# An antibody Fv against an acyl-CoA thioesterase

The surface this antibody covers is a patch of strands, adjoining loops and the C-terminal end of an acyl-CoA thioesterase from Bacteroidota. Every structure and binding change described here is predicted by computation, and none is measured.

Target sequence: MDSITTQTRVIFPCDLNNHETLFGGKALMWMDEVAYITVLRYLNHNAVTIAVNKLNYANPVKAGDIIEISGIVTNVGSVKITVHVEIQREEMETGGKSKAIEADFVFAPIDENHKPVRVPAEKI

Starting Fv: VH: QVQLQQPGTELVNPGASLKMSCKTSGYNFTTNYMHWVKQTPGQGLEWIGAIQPALGRTSYSQKFKGKATLTTDTSSSTAYMQLSSLTSEDSAVYYCARGYQDLMDYWGQGTSVTVSS VL: QIVLTQSPSSLAVSVGEKVTLSCKSSQSLLESLVGEYGLAWYQQKSGRSPKLLLHWASDRVSGVPDRFTGSGSGTDFTLTISSVKAEDLAVYYCQQYLDESPTFGGGTKLEIK

The two are predicted to dock like this:
């Protein structure tokens, strides 16, 4: 029913930039991986990221935080599928949760020659 | 099979508000945007806006900001549009349509709204 | 906003005739990441909701007769009905979906004389 993929991570000092918050490039890498898994599970077909839209860094993530990275399919079309990815930050001391980062990852299905194909009809 | 069911007709007084429903079945309600389209009798189609049910994210045509409010109830797979401060210019047929990307592959039968003068 | 202009506004033809309907966009509809044009065509018969006929300018939806063909590129698009049938009496709309604010053309009314 739901096309939700989640990952849980703890943030270590090695994940931080020089301002002691999670490095944005690493966050995007993890988000793209979750989005990709979400699309693969939805399609059972290979796909490639063609755009990242609506990226928002709402709250910083720091060492010791637990994050949940979640992806859900939010827009399905014949040549593009969009996965909304959020990182939820959980503070260990309080258990308080807040949205840290979100973006829309757009995928195009591809064939074995890496050429675009239509979204398979059986996924409707 | 994908189905979008709308009430057939609504008669309303000027100045009132109207909330109309679009009940869906046959697909995963949260994987697609729901679009709303106005058609004035004998006129063309006007896009009102769209809502993503999982996110609650809305987008509105500039003309309909402040006039239309889109909501959903994911537990009942139902989309809603509320029209406020109704005038005779709001008399039209209003469609809900399932987004397939940003085109519309399945449409409801439309709700015919008449604002009495 | 992207403006779509359809022509003619109406026409009447006999069964069996070829019909070509025009849709012109105020800007290119090329979706460069996938190399396709974000244009759809809808058919609306009297008293009914619109029905999607074609998307990506030329791709027929399953179940749409092959007498309906779409073509065009950039800003200029056409819908062709190769041999009109009585059941094709309808208003035809084009719609762009290149960005998140879709717009419709004004429609072309096809009548059968």

HC and LC mark the antibody's heavy and light chains, each numbered sequentially. Residues without a chain label belong to the target. Each trial changes the parent, the best design so far.

## CDR-H3 and neighbouring loops

Would the antibody bind better or worse after HC Y100H?

Prediction: worse, apparently. The CDR-H3 tyrosine lies against V76, G77, S78 and I124, while the smaller histidine keeps only V76. The antibody shifts, and HC T31 loses its backbone hydrogen bond with N75. The new contacts made by HC Q101 and HC D102 seem not to compensate.

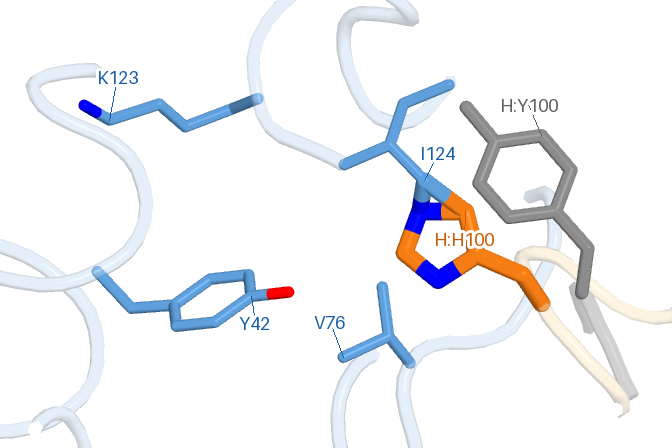
HC Y100H near Y42, V76, K123 and I124, with the parent laid onto the new pose (old side chain gray, new orange, target blue). Each close-up shows one of several predicted models, with close polar atoms joined by dashes; the text counts only contacts that most of the models share.

Should we expect HC Q52N with LC W56L/E100W to boost binding?

Prediction: no, expect a steep decline. In the parent, HC Q52 hydrogen-bonds to the T74 backbone, LC W56 bonds to S78 and rests on V79, and LC E100 forms a salt bridge with K54. The variant cannot be placed reliably, so we can neither read its contacts nor blame one change.

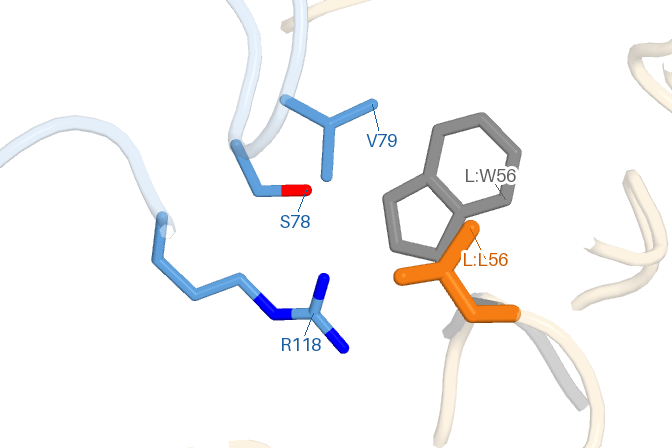
LC W56L near S78, V79 and R118, with the variant laid onto the parent's pose.

Is the HC Y100G/D105P variant going to bind the target worse?

Prediction: no, better. Glycine gives up the tyrosine's packing, but proline settles against I124, where aspartate has no lasting contact. HC Q101 releases V76, G77 and K80, while CDR-H1 engages further: HC T31 meets Y42, and HC N32 meets N75 and V76. Proline's nonpolar ring plausibly suits isoleucine, and glycine may make room for CDR-H1, though we cannot separate their effects. Both are carried forward.

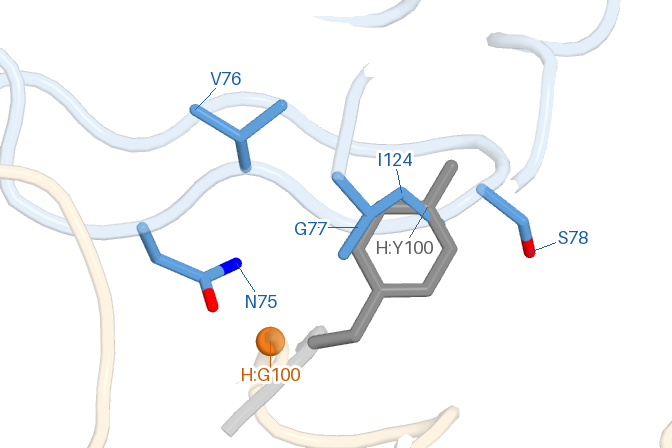
HC Y100G with N75, V76, G77, S78 and I124.

Would this new parent bind better or worse after HC R98M?

Prediction: far worse. Arginine hydrogen-bonds to the backbone of I124, the target's last residue. Methionine's side chain cannot donate that bond and finds no stable contact, and CDR-H1 also loses contacts with Y42 and N75. The arginine probably anchors the surrounding arrangement.

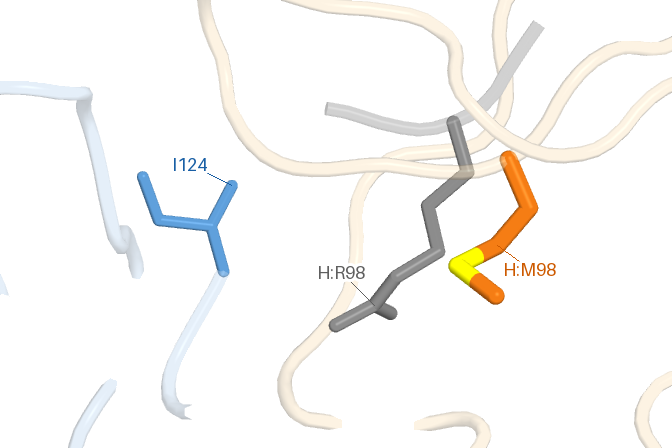
HC R98M beside I124.

## CDR-H1, CDR-H2 and the target's strands

Should we expect HC T30Y/Y33Q with LC S62Y to strengthen binding?

Prediction: no, expect a large drop. HC Y30 reaches M1 and I72, whereas threonine only grazes V73 and T74. But HC Q33 scarcely reaches N75, which the parent's tyrosine lies against, and HC N32 and HC Q101 lose their packing there too. LC position 62 has no regular contact either way. Loosening around N75 is a plausible cause, although no change is isolated.

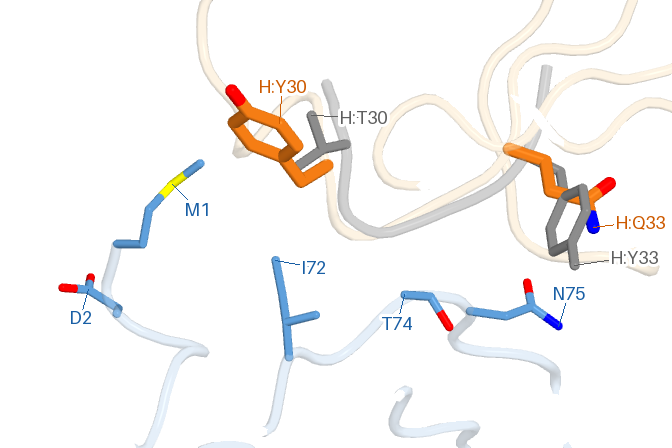
HC T30Y/Y33Q with M1, D2, I72, T74 and N75.

Is the HC Q52D variant going to bind worse?

Prediction: yes, much worse. Glutamine lies against T74 and hydrogen-bonds to its backbone. Aspartate, shorter and lacking a side-chain donor, hardly reaches it, and CDR-H1 loses contacts with N75 and V76. This site seems to need a donor with enough reach.

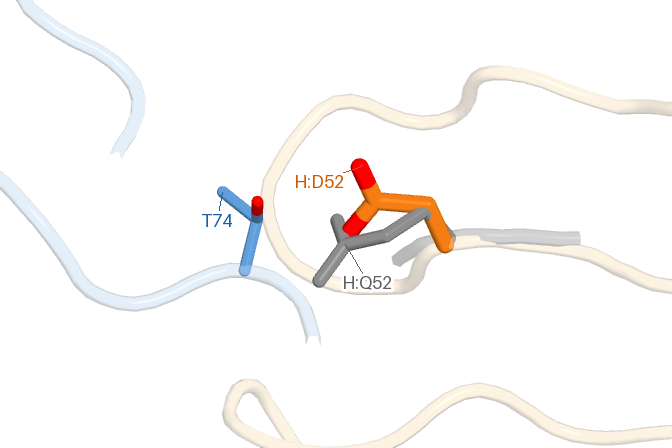
HC Q52D beside T74.

Would binding be better or worse after HC N28S/T30R/L55S?

Prediction: worse. Two marginal positions gain partners: HC S28 hydrogen-bonds to D2, and HC R30 forms a salt bridge with D2 and leans on I72. However, HC S55 loses leucine's packing against T74 and H84, and LC W56 loses its bond to S78. These losses may outweigh the gains near the target's N-terminus.

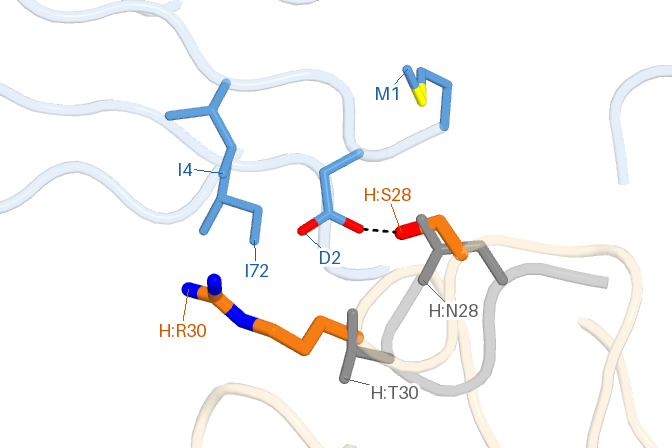
HC N28S/T30R with M1, D2, I4 and I72.

## Around the target's C-terminus

Should we expect a boost from HC G99R/L103F?

Prediction: no, expect little change. Glycine and leucine only brush I124, and their larger replacements find nothing substantial: arginine has no consistent partner, and phenylalanine skims S78, as leucine does. The added bulk appears to go unused, and the parent stays.

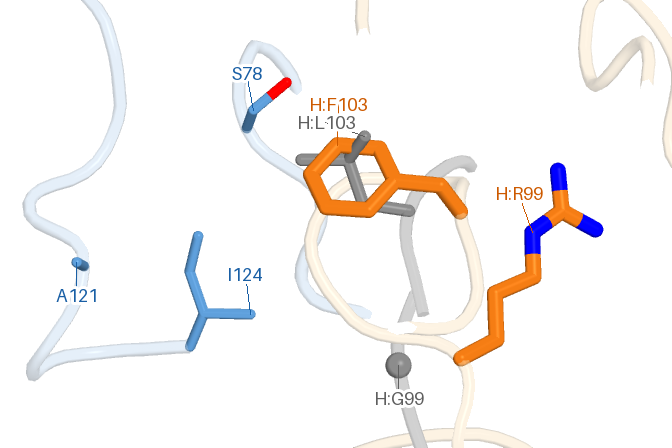
HC G99R/L103F with S78, A121 and I124.

Is the HC N32R variant going to bind the target worse?

Prediction: no, better. Asparagine sits against N75 and V76 and bonds to the backbones of V76 and I124. Arginine lies along V76 and I124 and hydrogen-bonds to Y42 and the K123 backbone. Its length probably lets it cover nonpolar surface while its tip reaches polar partners. Elsewhere, HC N28 gains a bond to S3, HC P105 meets A121, and HC Y106 meets E122. The change joins the parent.

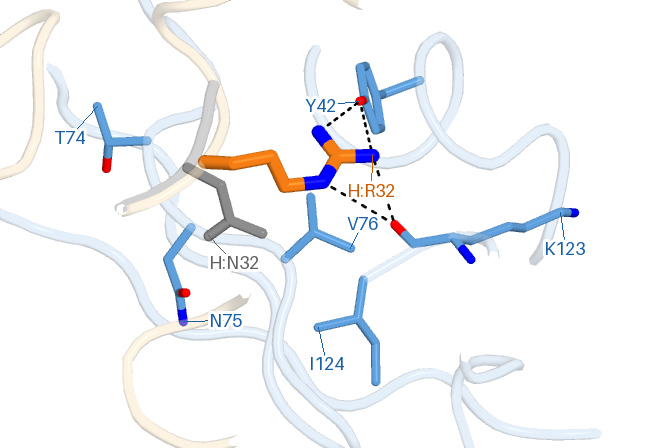
HC N32R with Y42, T74, N75, V76, K123 and I124.

## Beside target T74, N75 and R118

Would the antibody bind better or worse after HC Q101N?

Prediction: neither, it should be similar. Both residues rest on N75 and bond to it through their backbone. The shorter amide adds another hydrogen bond to N75 without evident benefit, perhaps because it merely replaces one to water. The parent stays.

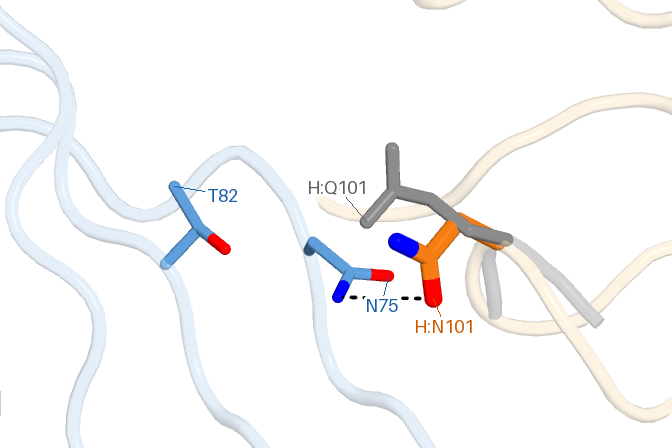
HC Q101N with N75 and T82.

Should we expect HC L55I with LC E36Y to improve binding?

Prediction: no, expect about the same. Isoleucine preserves leucine's nonpolar contact with T74 and H84. Tyrosine trades glutamate's salt bridge with R118 for packing against it, possibly an even exchange, since aromatic rings pair well with arginine. Neither change is kept.

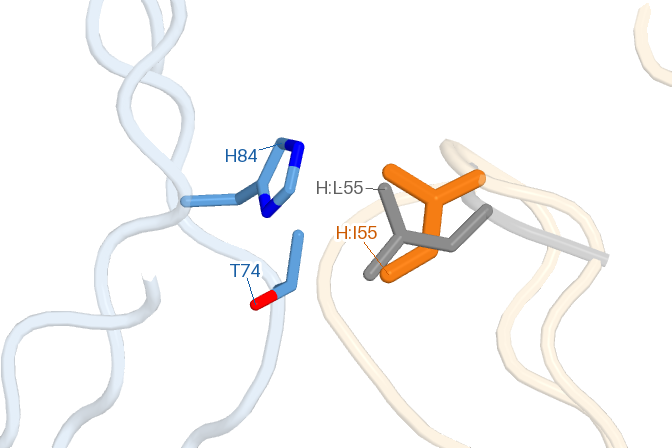
HC L55I with T74 and H84.

## CDR-H3 between target N75 and I124

Is the HC R32N/G100R/P105D variant going to bind worse?

Prediction: yes, far worse. Restoring asparagine removes the bonds to Y42 and K123, and restoring aspartate gives up proline's packing on A121 and I124. HC R100 presses on I124, which glycine only grazes, but the antibody shifts and HC Y106 loses its bond to E122. With two earlier changes undone, we cannot single out the new arginine.

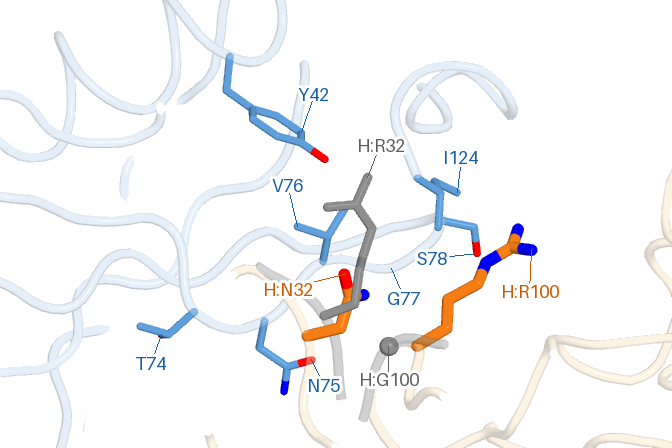
HC R32N/G100R with Y42, T74, N75, V76, G77, S78 and I124.

Would binding be better or worse after HC L55P/G99S/G100V?

Prediction: much worse. HC P55 loses T74 and H84, and HC S99 loses even glycine's faint contacts. HC V100 meets E122 in a shifted pose, where HC R32 trades its K123 bond for a salt bridge with E122. Lost strand packing and less room or flexibility in CDR-H3 could both contribute.

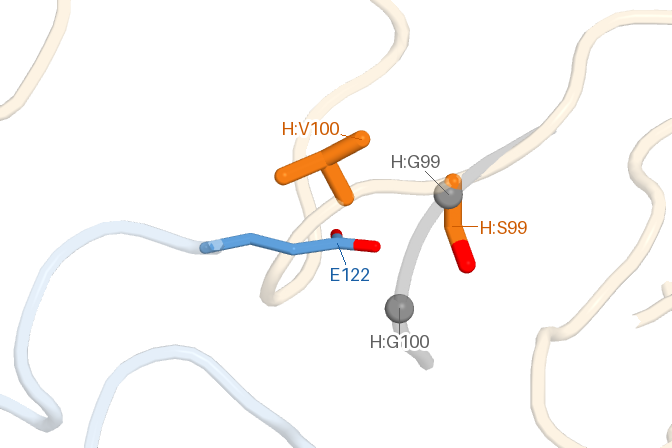
HC G99S/G100V near E122, with the parent laid onto the new pose.

Should we expect HC Q101N/M104I with LC H55V to boost binding?

Prediction: yes, a boost is likely. HC N101 again adds a bond to N75, but that change alone is neutral, so the gain seems to require at least one of the others. Their own contacts do not explain it: HC position 104 has no lasting partner before or after, and the framework valine mostly gives up histidine's contact with A121. The effect may be indirect, since HC D102 now packs against S78, LC V34 against V117, and LC E36 against R118. All three changes are kept.

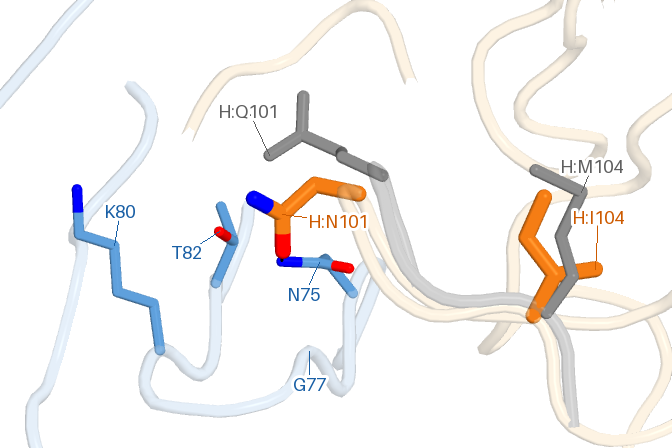
HC Q101N/M104I with N75, G77, K80 and T82.

## The whole interface

The best design carries HC N32R/Y100G/Q101N/M104I/D105P and LC H55V. It is predicted to bind far better than the starting Fv, and its interface is modelled with confidence.

Final Fv: VH: QVQLQQPGTELVNPGASLKMSCKTSGYNFTTRYMHWVKQTPGQGLEWIGAIQPALGRTSYSQKFKGKATLTTDTSSSTAYMQLSSLTSEDSAVYYCARGGNDLIPYWGQGTSVTVSS VL: QIVLTQSPSSLAVSVGEKVTLSCKSSQSLLESLVGEYGLAWYQQKSGRSPKLLLVWASDRVSGVPDRFTGSGSGTDFTLTISSVKAEDLAVYYCQQYLDESPTFGGGTKLEIK

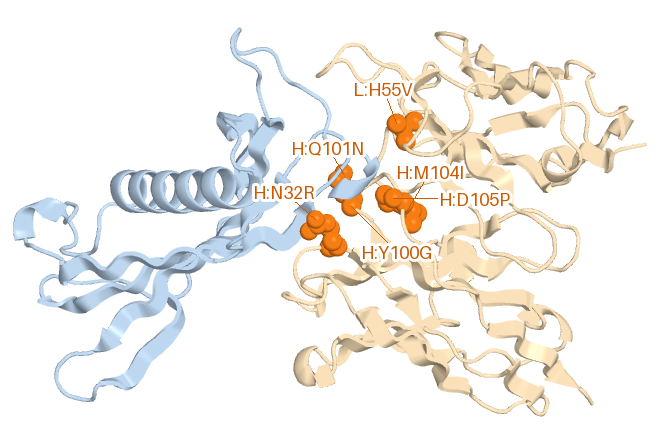
The final complex, with the target pale blue, the antibody pale orange and side chains that differ from the start as orange spheres.

So what does this target want? At its C-terminus, the predictions favor long hydrogen-bond donors beside nonpolar packing. HC R32 bonds to Y42 and the K123 backbone, HC R98 bonds to the I124 backbone, and HC L103 and HC P105 cover I124. Glycine at HC position 100 is favored together with that proline.

Along the strands, they favor HC Q52 reaching the T74 backbone, leucine or isoleucine at HC position 55 against T74 and H84, and the ring of HC Y33 and an amide at HC position 101 around N75. Over the loops, the model places the polar HC D102 at S78, the nonpolar LC L33, LC V34 and LC W56 around V79, and the acidic LC E36 and LC D59 at R118.

The predictions argue against removing the donors at HC positions 52 and 98, and against combinations that give up packing on T74, H84 or N75, even when they add contacts at the edge of the site.